The target is an acyl carrier protein from Myceligenerans, possibly a single domain of it: MSSLDDTTERYIKNLICDILDVNPSDVSETSPLARHGADSLATIEIITRLEQTLGITIERQDVPRMADLAGVYDVVAEAGRRKD

The starting binder is a nanobody: QVQLQESGGGLVMTGGSLRLSCAVSGRPLFLLDVAWFRQAPGKEREFVSGMRIAFNSTYSADSVKDRFTISRDKTKNTVYLQMNSLKPEDTAVYYCAARPPVPNRGLSDVGGFDYWGQGTQVTVSS

Backbone model:
């Protein structure tokens, strides 16, 4: 189906940048989040916040795909389309 | 904290159309699941149509899926129910409901919604 709502993507980007303590204007969709300080603890915090606020479950097998914002958006969109 | 206000109900002839609105305050739409339910006199409240706003995902009851469309306007923080080809059996009080998104619940479960509007009457005459 369609990609995420623009408002949802902005929310995700701002959440990630807040966790990483970086300016959203410095992060493109394809720049690796690791270059912006995303280590294992930050990644866990990002996943936890996304699951809690968007009401989704992010599968462990999809975490490697979350290396940049584009991947995060895809994983979140797929998780949100999963049926109850 | 979240408040819902329905509008747009009224009297319409069979075959007519109405658009219901649900104005939401207190929380941005994309942090909510929103659904329409209806209740006819003497019947239980039943699911009509709902939307997981963040994912642009919609789900409608089989009885209305070809005639009713749920949508939203993000700038007005408002959800709509466009009702076409109305039938007398669609006569009911229509309620807007919202909840924070949760992973293990579908949109059709009345008991899963925390916030409710006061309802708007839709009457479809022959």
């Amino acid at each position: 189906m369609s990609s995420l709502d623009d408002t949802t993507e902005r929310y995700i980007k701002n959440l990630i940048c807040d966790i990483l303590d970086v300016n959203p204007s410095d992060v493109s969709e394809t720049s690796p989040l690791a270059r912006h300080g995303a280590d294992s603890l930050a990644t866990i915090e990002i996943i936890t916040r996304l699951e809690q606020t968007l009401g989704i479950t992010i599968e462990r097998q999809d975490v490697p795909r979350m290396a940049d914002l584009a991947g995060v958006y895809d994983v979140v969109a797929e998780a949100g389309r999963r049926k109850d | 904290q979240v408040q819902l206000q329905e509008s747009g109900g009224g009297l319409v002839m069979t075959g007519g159309s109405l658009r219901l609105s649900c104005a939401v305050s207190g929380r941005p739409l994309f942090l909510l699941d929103v659904a329409w339910f209806r209740q006819a006199p003497g019947k239980e409240r039943e699911f009509v149509s709902g939307m997981r706003i963040a994912f642009n995902s919609t789900y409608s009851a089989d009885s209305v899926k070809d005639r009713f469309t749920i949508s939203r306007d993000k700038t007005k923080n408002t959800v709509y129910l466009q009702m076409n080809s109305l039938k007398p059996e669609d006569t009911a009080v229509y309620y807007c409901a919202a909840r924070p998104p949760v992973p293990n619940r579908g949109l059709s479960d009345v008991g899963g919604f925390d916030y409710w509007g006061q309802g708007t009457q839709v009457t479809v005459s022959s």

Numbering is sequential along each chain and follows no antibody scheme. All structures and outcomes are computed, and none has experimental confirmation.

The site spans helices and adjoining loops. In CDR2, binder F55 lies against target L4, I56, V76 and G80, while binder A54 hydrogen-bonds through its backbone to target T8. CDR1 meets target T7 and Y11, CDR3 covers target L54 to I56, and framework R72 and K74 form salt bridges with target D5. All substitutions are in the binder, each made on the best design so far, the incumbent.

## Mutant 1: N56D, P103V, G106R

Predicted affinity following N56D, P103V and G106R increases over the starting design. In CDR3, V103 hydrogen-bonds backbone to backbone with target G55, plausibly using the amide hydrogen that proline lacks, and its packing extends beyond target I56 to G80 and R82. Binder D56 and R106 make only glancing contact.

Binder R52 trades its bonds to the target backbone for a salt bridge with D84, binder L107 also bonds to D84, and binder K74 pairs with target D6. No substitution can be credited alone, and all three are carried forward.

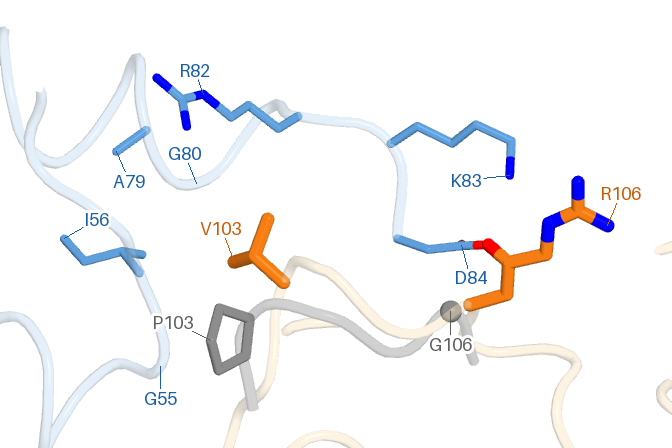
P103V and G106R near target G55, I56, G80 and D84, with old side chains gray, new ones orange and target residues blue. In every panel, a dashed line is a polar contact in that particular model; the text goes by what most predictions agree on, which may be fewer bonds.

## Mutant 2: V102N

V102N is predicted to benefit binding relative to the incumbent and is kept. Both side chains merely graze target G55, so local contacts do not explain the gain, although binder L107 now rests against target D84.

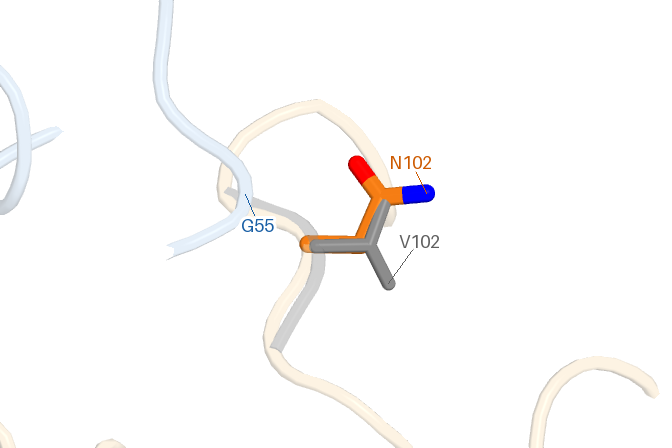
V102N beside target G55.

## Mutant 3: F55M, N104L

With F55M and N104L in place, modelled engagement is far worse than the incumbent's. No reliable binding arrangement emerges. Binder F55 had covered the hydrophobic patch around target L4 and V76, whereas N104 only brushed target T57 and R82. Loss of the aromatic ring is a plausible cause, but is not isolated.

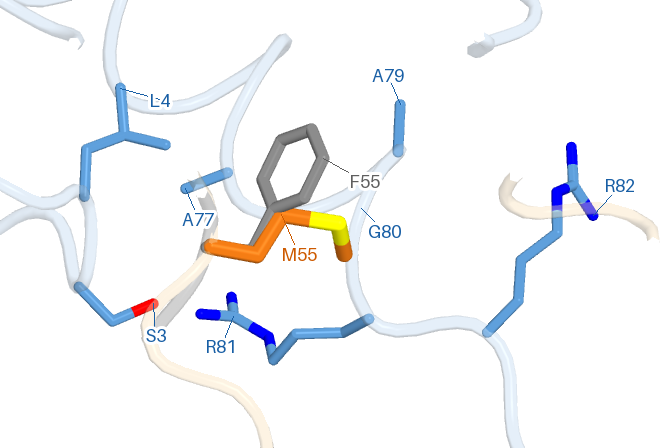
F55M overlaid on the earlier pose, near target L4, A77 and G80.

## Mutant 4: F55I, Y59F, V103Y

For F55I, Y59F and V103Y, the computed verdict is strongly unfavorable. The binder cannot be placed with confidence. It again loses the F55 ring, drops a hydroxyl from the residue resting on target D84, and adds bulk beside target I56 and G80. Any of these could contribute.

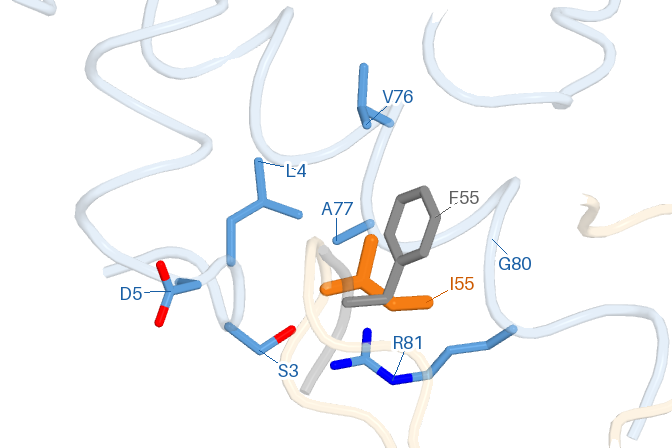
F55I near target L4, V76 and G80.

## Mutant 5: L31V

The binder carrying L31V is predicted to underperform the incumbent. Either CDR1 residue makes only marginal contact with target T53. A hydrogen bond from binder R106 to the target D84 backbone disappears, with no evident link to the shorter side chain.

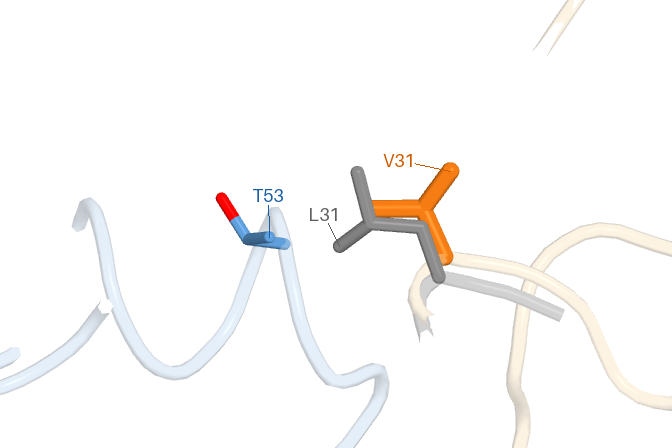
L31V beside target T53.

## Mutant 6: R52E

Following R52E, the complex shows severely impaired predicted binding. Its geometry becomes uncertain. Binder R52 had formed a salt bridge with target D84, so glutamate probably replaces attraction with repulsion.

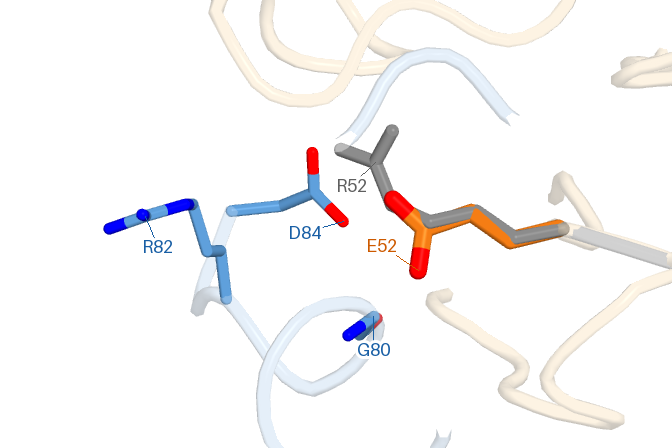
R52E overlaid on the earlier pose, near target G80, R82 and D84.

## Mutant 7: F30L, R52K, P101F

Expected affinity following F30L, R52K and P101F falls far below the incumbent's. There is no dependable model of the new contacts. Leucine shrinks the side chain facing target Y11, lysine keeps the charge but has less reach toward target D84, and phenylalanine replaces a compact proline against target L54. Their effects cannot be separated here.

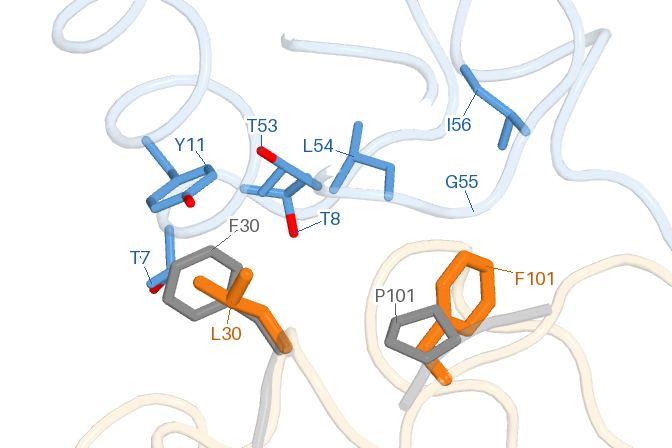
F30L and P101F near target T7, Y11 and L54.

## Mutant 8: N104H, G112A

N104H with G112A is predicted to be beneficial, and both are carried forward. In CDR3, H104 turns a faint contact with target T57 into a hydrogen bond, while position 112 has no stable target contact before or after. Histidine is thus the likelier contributor, though it is not tested alone. The gain comes despite binder R52 nearing the like-charged target R82, A54 losing its packing on target T8, and R106 losing its bond to target D84.

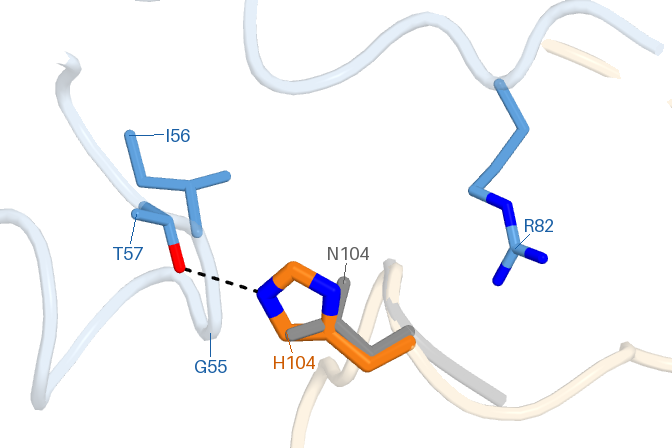
N104H near target I56, T57 and R82.

## Mutant 9: R105L

With R105L in place, the target is engaged about as well in the model as by the incumbent, which is retained. A slight contact with target R82 gives way to one with D84, suggesting that this CDR3 side chain contributes little.

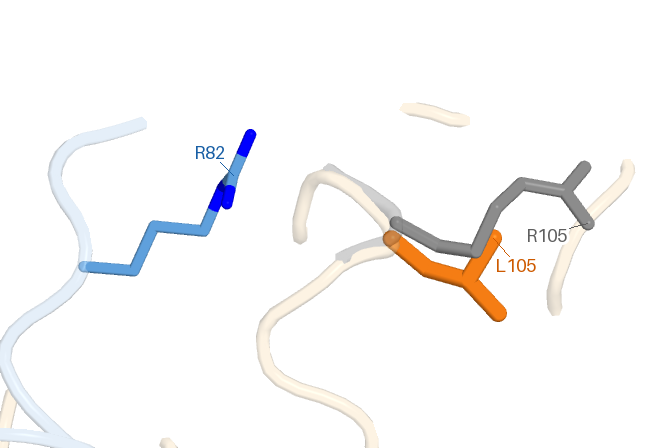
R105L beside target R82.

## Mutant 10: F30L

For F30L alone, the predicted verdict is favorable, and the mutant becomes the incumbent. L30 keeps contact with target T8 and Y11 but leaves T7. Binder L31 now also meets target Y11, perhaps because its smaller neighbor lets CDR1 settle against the helix. Binder K74 loses its salt bridge to target D6, and binder D56 approaches the like-charged target D5. The result points to R52K, P101F or a combined effect as the problem in mutant 7.

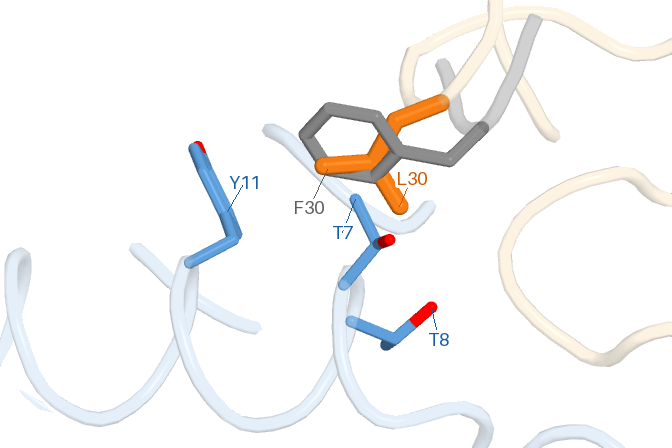
F30L beside target T7, T8 and Y11.

## Mutant 11: L30H, D33N, R106K

The binder carrying L30H, D33N and R106K is expected to underperform the incumbent. The more polar H30 retains target Y11 but shifts from T8 to T7. Binder K106 lacks the bond to the target D84 backbone that R106 again makes in the incumbent, and position 33 has no persistent contact either way. The changes at 30 and 106 are both plausible causes.

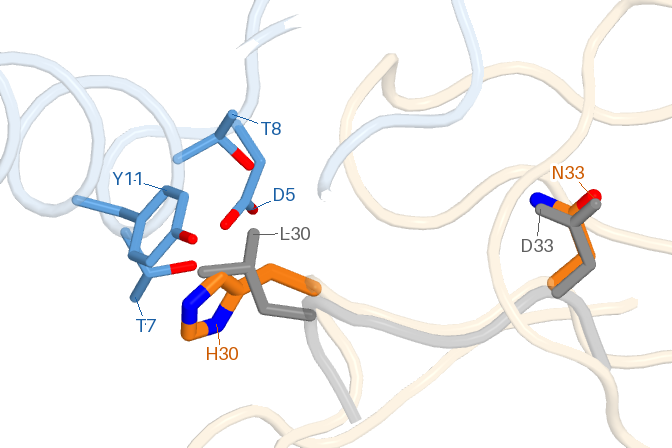
L30H and D33N with target D5, T7, T8 and Y11.

## Mutant 12: D56F, Y59G

Following D56F and Y59G in CDR2, computed binding is greatly impaired. F56 removes a like-charge pairing with target D5 and lies against target T7, to which binder K74 now hydrogen-bonds. G59, however, gives up the tyrosine's packing against target D84. That loss, or glycine's flexibility, may outweigh the new contacts.

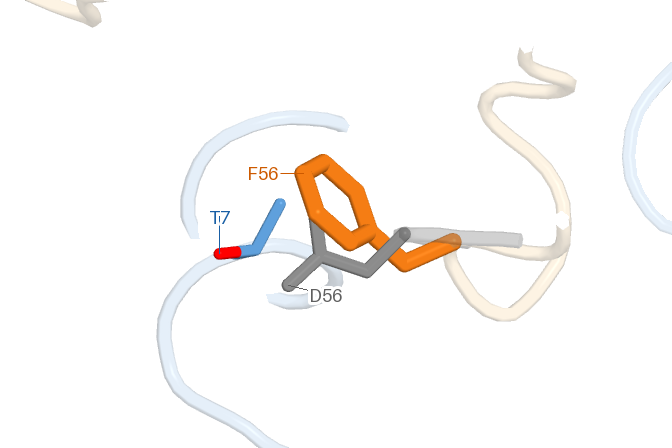
D56F beside target T7, with the old binder overlaid on the new pose.

## Mutant 13: P101K

Predicted affinity following P101K decreases sharply from the incumbent's. The binder's position is left unresolved. Proline had rested against target L54, and a flexible, charged lysine probably suits neither that nonpolar contact nor the shape of CDR3.

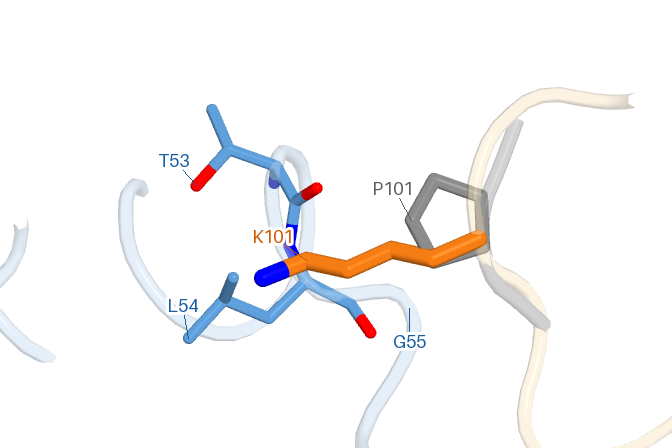
P101K overlaid on the earlier pose, near target T53, L54 and G55.

## Mutant 14: R52K, P101M, V103T

Together, R52K, P101M and V103T are predicted to be highly detrimental. No trustworthy complex results. They alter the salt-bridge partner of target D84, remove the proline on target L54 and add a hydroxyl where valine met target I56. Every mutant replacing binder R52 or P101 fares far worse, although the cause here is not isolated.

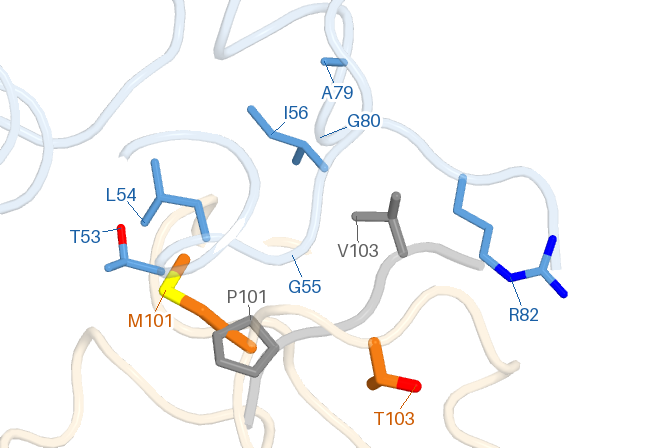
V103T and P101M overlaid on the earlier pose, near target L54, I56 and G80.

## Mutant 15: L30Q

With L30Q in place, modelled engagement is worse than the incumbent's. Glutamine contacts target T7 instead of T8 and Y11, and relief of the like-charge pairing between binder D56 and target D5 does not compensate. This helix face appears to prefer a moderately sized nonpolar side chain.

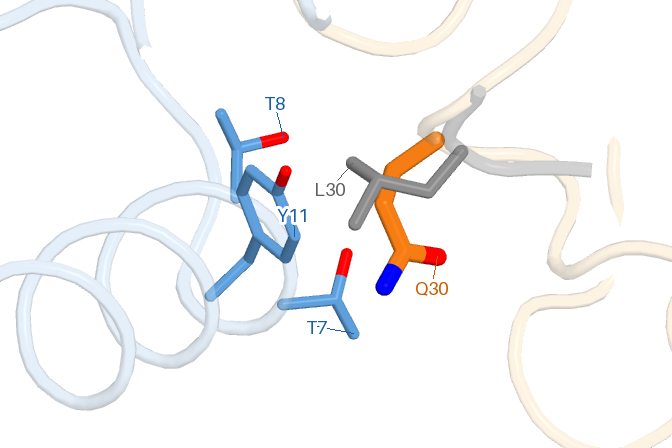
L30Q beside target T7, T8 and Y11.

## Mutant 16: V103L, R106L

For V103L and R106L, the computed verdict is unfavorable. L103 preserves the backbone bond to target G55 and the contacts with I56 and G80. L106 leans against target D84 but cannot reproduce arginine's side-chain hydrogen bonding. This may explain the decline, although extra bulk at 103 is not excluded.

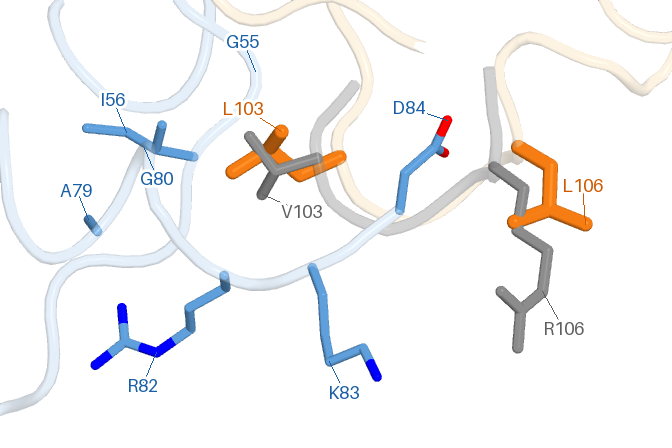
V103L and R106L near target G55, I56, G80 and D84.

## The resulting design

The best design is mutant 10, which carries F30L, N56D, V102N, P103V, N104H, G106R and G112A: QVQLQESGGGLVMTGGSLRLSCAVSGRPLLLLDVAWFRQAPGKEREFVSGMRIAFDSTYSADSVKDRFTISRDKTKNTVYLQMNSLKPEDTAVYYCAARPPNVHRRLSDVGAFDYWGQGTQVTVSS

Its interface is confidently modelled, and its predicted binding is far better than that of the starting design.

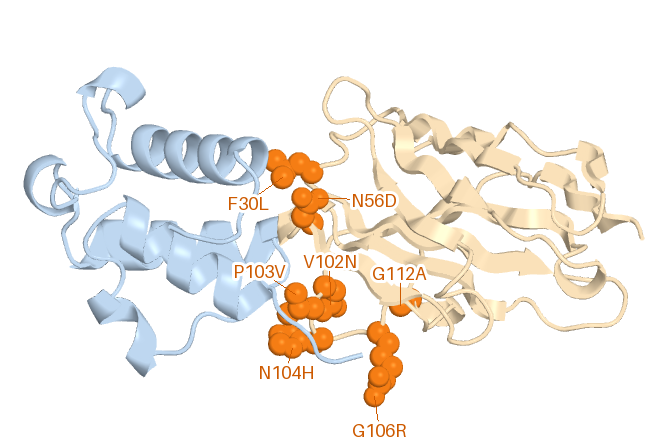
The whole complex, with the target pale blue, the binder pale orange and side chains that differ from the start as orange spheres.

## What the predictions favor

The predictions favor nonpolar packing by binder F55 on the patch around target L4 and V76, P101 on target L54, and L30 and L31 on target Y11. At 103 they favor valine, which contacts target I56 and G80 while its backbone bonds to G55.

Polar contacts surround this packing. Binder R52, Y59 and R106 converge on target D84, binder R72 and K74 pair with target D5, and binder H104 hydrogen-bonds to target T57. Asparagine is preferred to valine at 102 for unclear reasons, while 105 accepts arginine or leucine.

Single substitutions argue against negative charge at binder position 52, lysine at 101, glutamine at 30 and valine at 31. Combined substitutions suggest, less firmly, that F55, Y59 and R106 should also be preserved.